The target is a DUF1232 domain-containing protein from Verrucomicrobiota.

Target sequence: MLSPIVKAATIDEYIENAASGIVPGELGRLADLSGRLWDKVTEADPVRHPRLQAQARILEILLVTYQPRYDELPSDERRALGELGVAASYLLKGYDVIPDEVEEIGFDDDAFLVDAVFSRNRDVIERWVASRLERSISASLFAPSR

Starting minibinder sequence: NEEKLFALAFIDDRIEIVEEEIEKAAGSDEELLELFEEFKAKLEEYKSEIEDNDLSYDEIKDILHDSAKVIREMYKR

A model of the two together, with the target as the first chain:
């Protein structure tokens, strides 16, 4: 193969497709529900998923902060917010499912998706976090390159 | 079909994890290498199951859980 690696199914393709369905009204709904993100991820083992709880806090803060201003944001920030919405929607998808069915394995897919969304939008997220918080927390938010 | 797309992406990521561990084991631990190659083959079979069949949502979820378990078993070694 003399061209870039072509993947039949990549997480980037999933995120792009899912984000195309996130309209501003859905972002508003997700922002309203975002306080539940913490309740969901407190069940995850922080040794197995070291970034997920911090990511859930940042998801809540950023959705609540920037969703009301969606139409004022530049295109890269609107894309980032839509993709944060994808992550939040996925985390909340099983919220009304049987809670005692939560296994350590049950967060592997959640962590995979949230890590990917954060990595894709790192520049925007770092900019937003810096403007809201004084501390660098990059090691707690972004997966190492592989 | 977003569910298939996600599931295939997740399993591909799991395969990459095993491939990294295969590379680490190569040339130093032949028994571990063979075991990790078996784990990789199992993940590839799961991927084919999703690609080749018209699976329900619940069946795809079960395969994702099994794929995650392969990684947990690998790290126990």
């Amino acid at each position: 193969m003399l061209s870039p690696i072509v993947k039949a199914a990549t997480i980037d393709e999933y995120i792009e497709n899912a984000a195309s369905g996130i309209v501003p009204g859905e972002l508003g709904r997700l922002a309203d529900l975002s306080g539940r993100l913490w309740d969901k991820v407190t069940e995850a083992d922080p040794v197995r998923h070291p970034r997920l709880q911090a990511q859930a806090r940042i998801l809540e803060i950023l959705l609540v902060t920037y969703q009301p201003r969606y139409d004022e944001l530049p295109s890269d920030e609107r894309r980032a917010l839509g993709e944060l919405g994808v992550a939040a929607s996925y985390l909340l998808k099983g919220y009304d499912v049987i809670p005692d069915e939560v296994e350590e394995i049950g967060f592997d897919d959640d962590a995979f998706l949230v890590d990917a969304v954060f990595s894709r939008n790192r520049d925007v997220i770092e900019r937003w976090v810096a403007s809201r918080l004084e501390r660098s927390i990059s090691a707690s938010l972004f997966a190492p390159s592989r | 079909n977003e569910e298939k797309l996600f599931a295939l992406a997740f399993i591909d990521d799991r395969i990459e994890i095993v491939e990294e561990e295969i590379e680490k084991a190569a040339g130093s631990d032949e028994e571990l290498l063979e075991l990790f190659e078996e784990f990789k083959a199992k993940l590839e079979e799961y991927k084919s199951e999703i690609e080749d069949n018209d699976l329900s949502y619940d069946e795809i979820k079960d395969i994702l859980h099994d794929s995650a378990k392969v990684i947990r078993e690998m790290y126990k070694r």

Every complex described here was modeled, and every binding outcome is a prediction drawn from those models rather than a measurement.

The first variant carried E2N and A25V, both in the binder's first helix, and was superior to the starting design by the score. E2 had rested against target Y14. The shorter, neutral asparagine kept that contact and added a hydrogen bond to target N17, while position 25 had no lasting contact with the target as either alanine or valine. The hydrogen bond is a plausible source of the gain, but the two substitutions were not tested apart. Both were carried forward, and this variant became the parent, the design on which further changes were made.

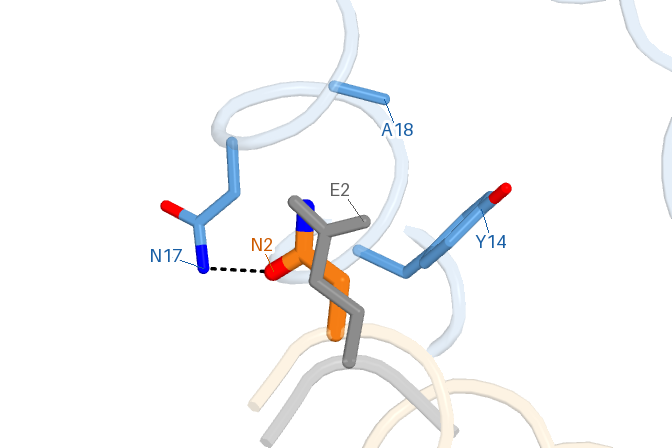
E2N beside target Y14, N17 and A18, with the old side chain in gray, the new one in orange and target residues in blue. Throughout, dashed lines are the polar contacts of just the one model drawn; only those that persist from model to model count as bonds in the text.

D58K, in the third helix, was predicted to be advantageous. Neither side chain engaged the target steadily, but contacts changed elsewhere. Binder E3 gained a salt bridge to target K93, binder Y57 settled against the same lysine, and binder L5 met target A9. Meanwhile, binder E20 lost a salt bridge to target R146, and binder R72 parted from target I105. The charge reversal may therefore have acted indirectly, by adjusting how the helices met the target. D58K joined the parent.

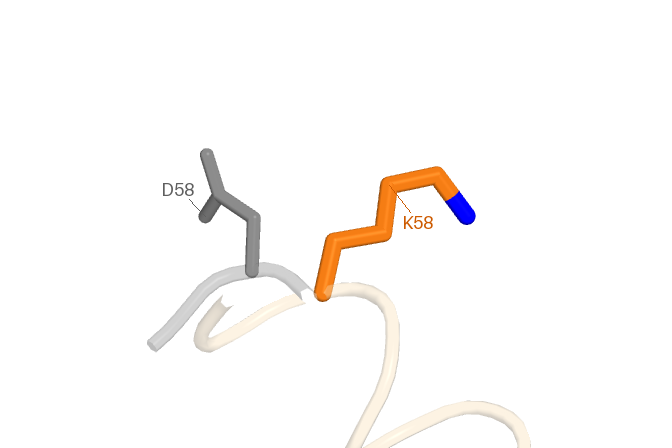
D58K on the binder, with no target residue near enough to be drawn.

L32K, in the second helix, was predicted to be tolerated, leaving the design about level with the parent. Position 32 made no stable contact with the target before or after, which may be why exchanging a hydrophobic side chain for a charged one mattered so little. The substitution was not kept.

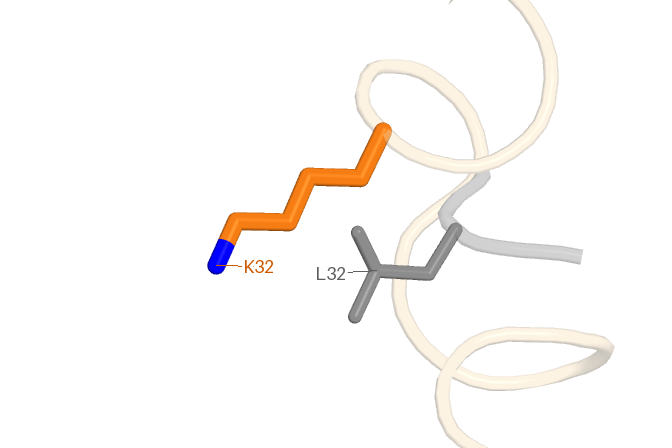
The site of L32K, where no target residue lies close enough to show.

The next variant combined L5H in the first helix with L64Y in the third, and was predicted to destabilize the complex severely. In the parent, L5 lay against target A9, E13 and Y14, while L64 only grazed target Y90 and D109. The variant could not be placed on the target with confidence, so its contacts are unknown. Histidine may have been too polar for the surface that L5 covered, or tyrosine too bulky for the space at position 64. Both leucines stayed.

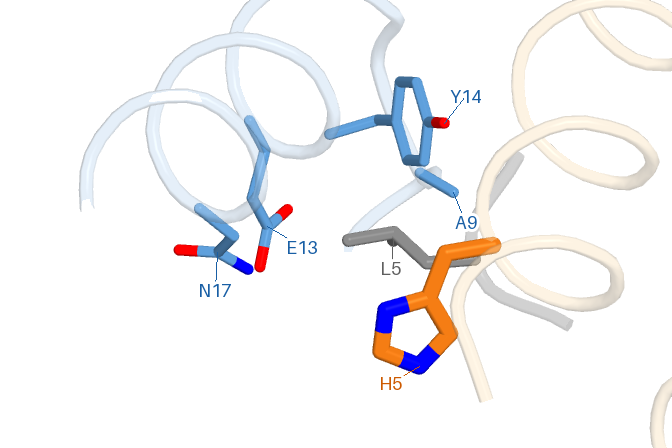
L5H near target A9, E13, Y14 and N17, with the variant overlaid on the parent's pose.

L8I and F10Q, both in the first helix, were together expected to hurt a great deal. L8 had only brushed target A9, whereas F10 had pressed against target D108, D109 and F112. No reliable binding arrangement emerged for the variant. Glutamine lacks the broad nonpolar face that phenylalanine offers to another aromatic ring, making F10Q the likelier cause, although the branched isoleucine could also have contributed. Neither was retained.

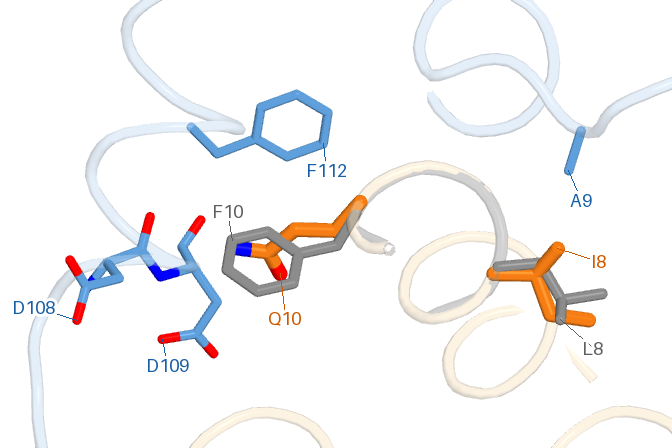
F10Q and L8I superimposed on the parent's pose, with target A9, D108, D109 and F112.

Pairing F6R with D13Y in the first helix gave a variant far inferior by the score. F6 had nestled among target I11, Y14, Y90, D109, F112 and L113, a largely hydrophobic pocket. Arginine kept only Y14 of these and formed a salt bridge with target E101. At position 13, tyrosine still touched target F112 but lacked the aspartate's salt bridge to target R146.

The binder also moved. Its L5 reached target N17, its F10 traded target D108 for Y90, and its R14 paired with target D109, while its N2 and E3 lost hold of target Y14 and K93, respectively. The new contacts apparently could not make up for those given up, and the parent was unchanged.

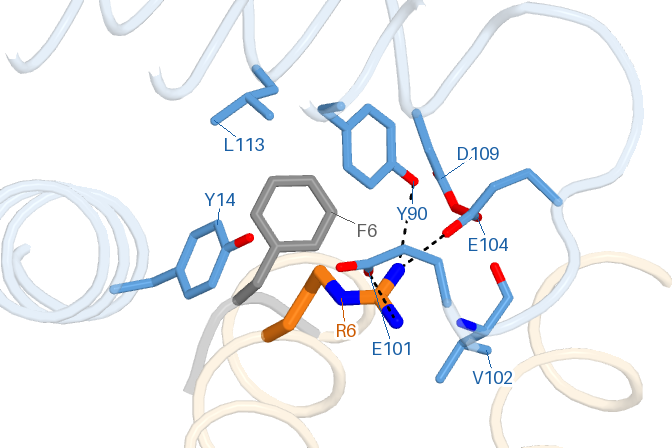
F6R among target residues including Y14, Y90, E101, D109 and L113.

D13H in the first helix, made together with S28I in a loop, was predicted to be highly damaging. Histidine preserved the contact with target F112 but not the salt bridge to target R146, and position 28 had no steady partner in either form. The binder shifted, separating its E3 and Y57 from target K93 and its L5 from target A9. The result suggests that the negative charge at position 13 mattered, though an effect of the loop substitution cannot be excluded. Both were dropped.

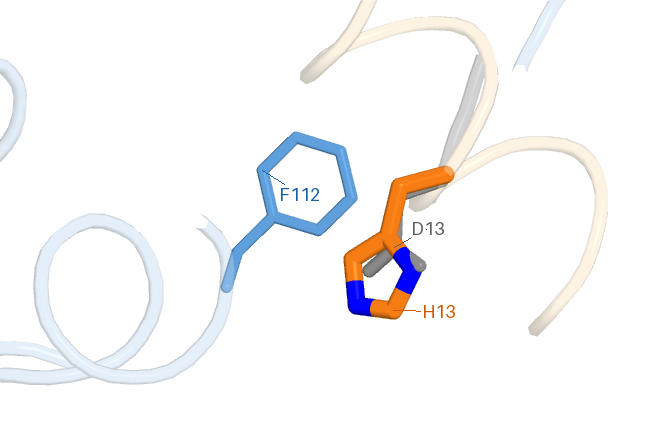
D13H next to target F112, with the parent binder laid onto the variant's pose.

On its own, E16Y in the first helix was predicted to destabilize the complex greatly. E16, which had paired with target K7 in the starting design, formed a salt bridge with target R146 in the parent. With tyrosine there, the model found no convincing position for the binder. Lost charge pairing, the bulk of the ring, or both could be responsible. The parent kept its glutamate.

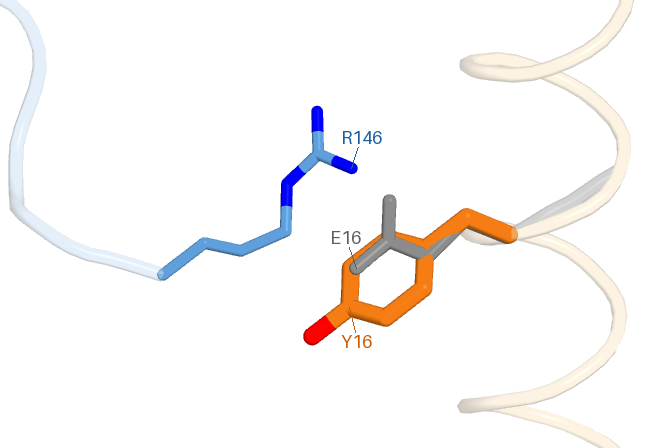
E16Y and target R146, shown with the variant placed in the parent's pose.

A variant with F10K and E20Q, both in the first helix, was much inferior to the parent by the score. F10 had covered target D108, D109 and F112, while E20 had made only a glancing contact with target R146. The variant's placement was too uncertain to reveal new contacts. Lysine might seem a good match for the target's aspartates, but the outcome suggests that the ring's packing was worth more than a complementary charge, with the caveat that E20Q was not tested separately. The pair was discarded.

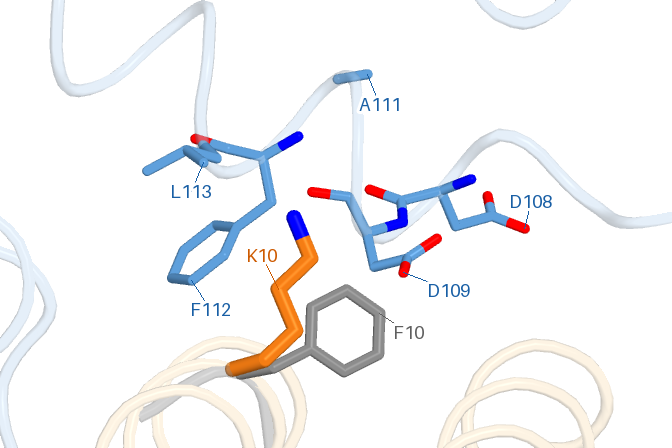
F10K overlaid on the parent's pose, near target D108, D109, A111, F112 and L113.

E16W was expected to hurt badly. It removed the first-helix carboxylate that paired with target R146, and the resulting complex could not be modeled confidently. Aromatic rings can stack against arginine, yet neither tryptophan nor tyrosine appeared able to stand in for the salt bridge here. E16 remained.

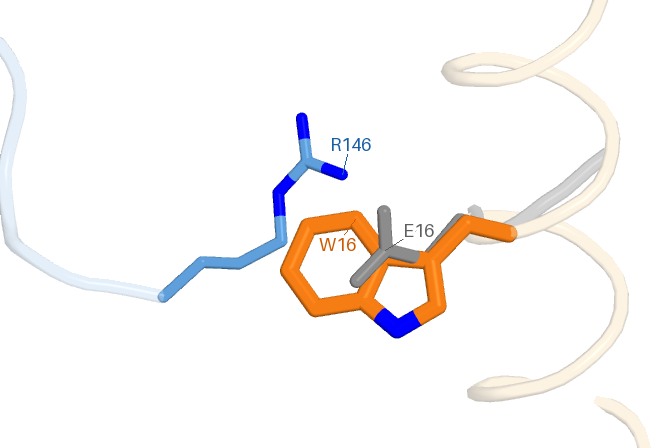
E16W beside target R146, with the variant superimposed on the parent's pose.

F6Y and A9G, about a turn apart on the first helix, were predicted to be very damaging in combination. F6 had filled the pocket lined by target I11, Y14, Y90, F112 and L113, and the binder's A9 had fitted against target T10 and I11. No dependable model of the bound variant was obtained. Both changes look modest, but a tyrosine hydroxyl is costly to bury without a partner, and glycine both removes a packing methyl group and makes a helix less stable. Either could explain the result, and neither was carried forward.

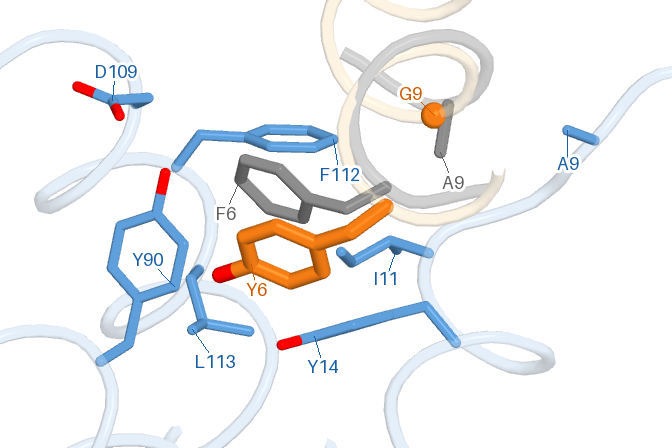
F6Y and A9G in the parent's pose, with target residues including A9, I11, Y14, Y90 and F112.

When F6Y was combined with F10M, the variant was far inferior by the score. The parent's two phenylalanines sat on successive helical turns and shared target D109 and F112 as neighbors. How the variant would sit on the target was unclear. Methionine is hydrophobic but flexible, so it may have been a poor replacement for a flat ring, although the hydroxyl at position 6 could equally have been the problem. Both phenylalanines were kept.

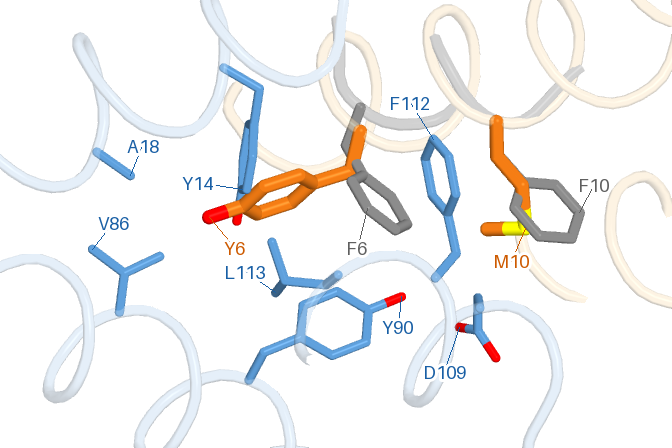
F6Y and F10M laid onto the parent's pose, among target residues including Y14, Y90, D109, F112 and L113.

The first-helix substitutions A9E and F10H were predicted to destabilize the complex sharply. The binder's small A9 had lain against target T10 and I11, where a long, charged glutamate would probably be hard to fit. Histidine retained a ring at the position that had met target D108, D109 and F112, but a smaller and more polar one. With no trustworthy pose for the variant and both changes made at once, their effects could not be separated. The parent stood.

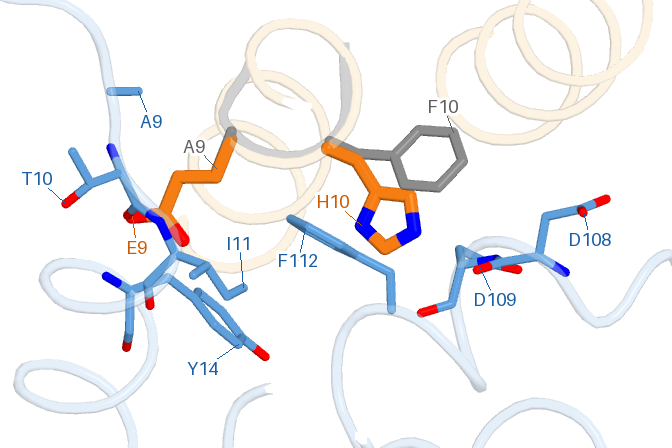
F10H and A9E overlaid on the parent's pose, near target residues including T10, I11, D108, D109 and F112.

Introducing E3K and E16L into the first helix was expected to hurt considerably. Each removed a salt bridge, that of E3 with target K93 and that of E16 with target R146, and the variant had no well-defined position on the target. Lysine at position 3 may have been repelled by target K93, while leucine, like the aromatic residues tried at position 16, offered no charge to the target's arginine. Neither substitution was adopted.

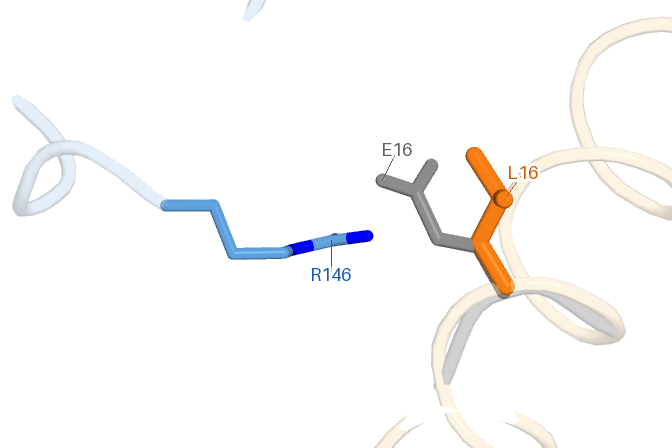
E16L near target R146, with the variant set in the parent's pose.

D12E in the first helix and V70I in the third were together predicted to stabilize the complex. Position 12 only skimmed target A9 as either aspartate or glutamate, and position 70 had no persistent target contact, so the contacts do not explain the gain. Glutamate and isoleucine generally suit helices better than aspartate and valine, which raises the possibility of a better-formed binder. Both substitutions entered the parent.

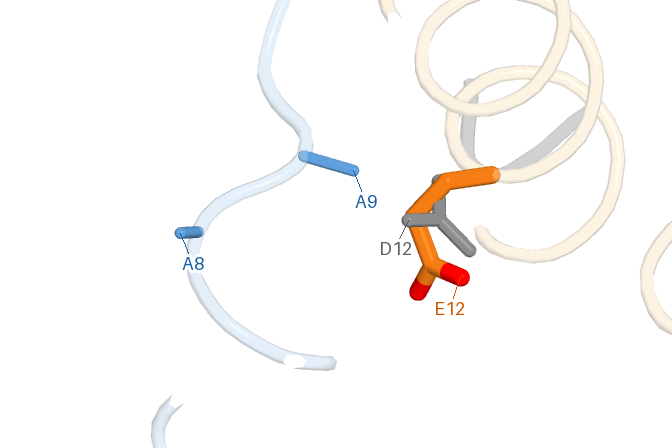
D12E alongside target A8 and A9.

D13N, in the first helix of this new parent, was predicted to be severely damaging. Asparagine still lay against target F112, but the salt bridge to target R146 was gone, and a new hydrogen bond from binder R72 to the backbone of target E104 did not compensate. Because asparagine is nearly the same size and shape as aspartate, this single substitution points to the charge as the important feature. That reading also fits the tyrosine and histidine variants, which kept the same packing and lost the same salt bridge. D13 was retained.

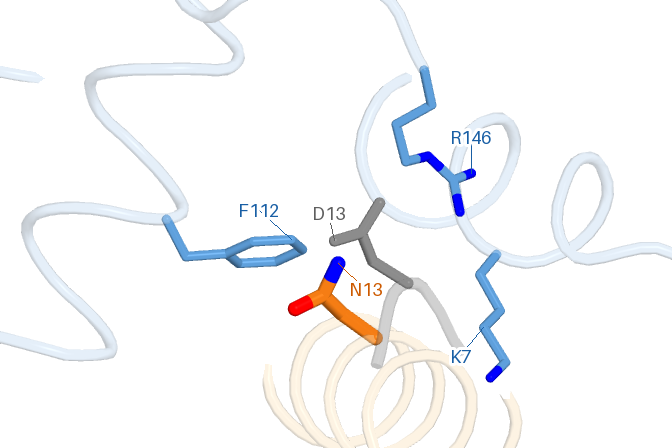
D13N with target K7, F112 and R146.

R72Y, in the third helix, made the design much inferior by the score. Arginine had formed a salt bridge with target D108 while lying against target R48, despite their like charges. Tyrosine instead leaned on target I105, and the binder changed position. Relief from the nearby positive charge seems to have been worth less than the pairing with target D108, so the parent kept R72.

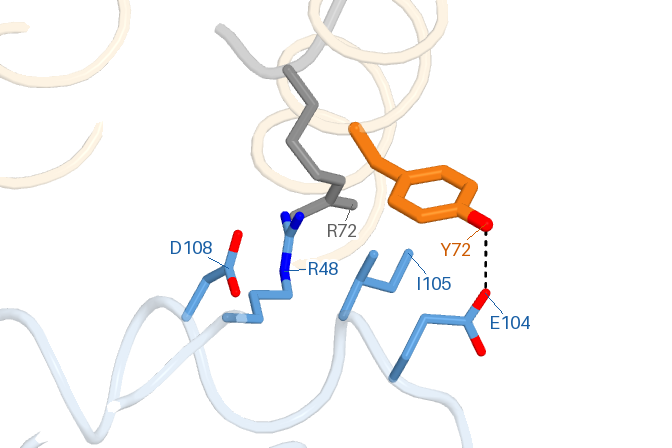
R72Y near target R48, E104, I105 and D108.

K61T together with R72Y, both in the third helix, was predicted to destabilize the complex strongly. In the parent, K61 paired with target D109 and R72 with target D108. The variant lacked both positive charges and could not be positioned reliably. This fits a role for basic residues opposite the target's acidic patch, but R72Y alone had already caused a large predicted loss, so the cost of K61T is unknown. The variant was set aside.

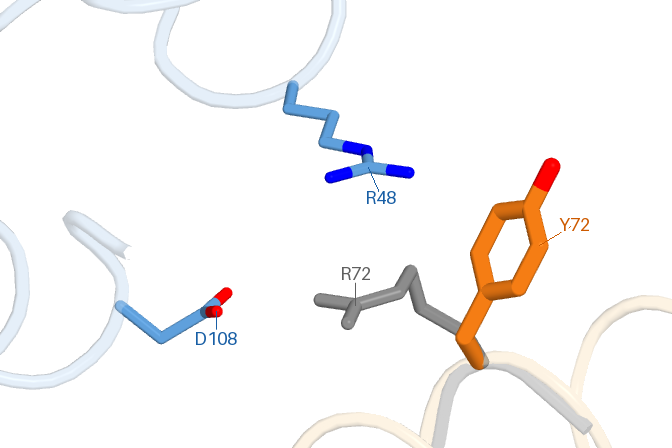
R72Y from the K61T and R72Y variant, overlaid on the parent's pose with target R48 and D108.

The best design overall carried E2N, D12E, A25V, D58K and V70I. It was far superior to the starting design by the score, and its interface was modeled with confidence.

Final sequence: NNEKLFALAFIEDRIEIVEEEIEKVAGSDEELLELFEEFKAKLEEYKSEIEDNDLSYKEIKDILHDSAKIIREMYKR

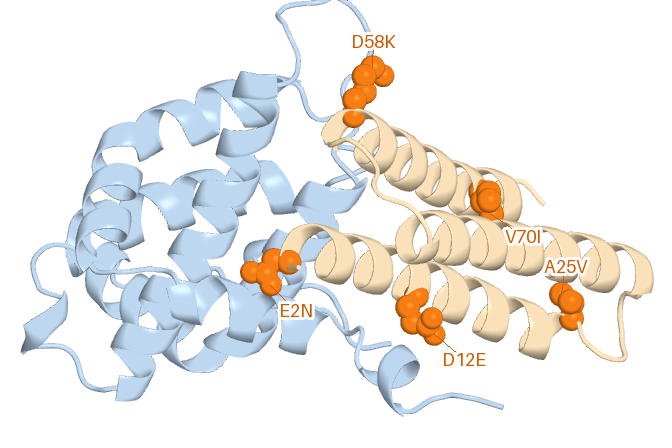
The whole final complex, with the target in pale blue, the binder in pale orange and side chains that differ from the start as orange spheres.

Against this target, the predictions favor a binder whose first helix presents a closely fitted hydrophobic face. F6 occupies the pocket formed by target I11, Y14, Y90, F112 and L113, and F10 covers target D108, D109 and F112. Beside them, binder L5 meets target A9, E13 and Y14, and a small alanine at binder position 9 fits against target T10 and I11. Every variant that altered these positions fared far worse, although each carried a second substitution.

Around that face, the predictions favor complementary charges. The clearest cases are an aspartate at binder position 13 for target R146 and an arginine at position 72 for target D108. Binder E3 and K61 add salt bridges to target K93 and D109, and binder Y57, L64 and A68 extend the packing along the third helix. Glutamate is also preferred to aromatic residues at position 16, even though its salt bridge was not a steady feature of the final model.

The changes to avoid are those that bring polarity or charge into the hydrophobic face or neutralize its flanking salt bridges, even when they look as mild as D13N. The predicted gains came from substitutions at the edge of the interface or away from it, with the central side chains left intact.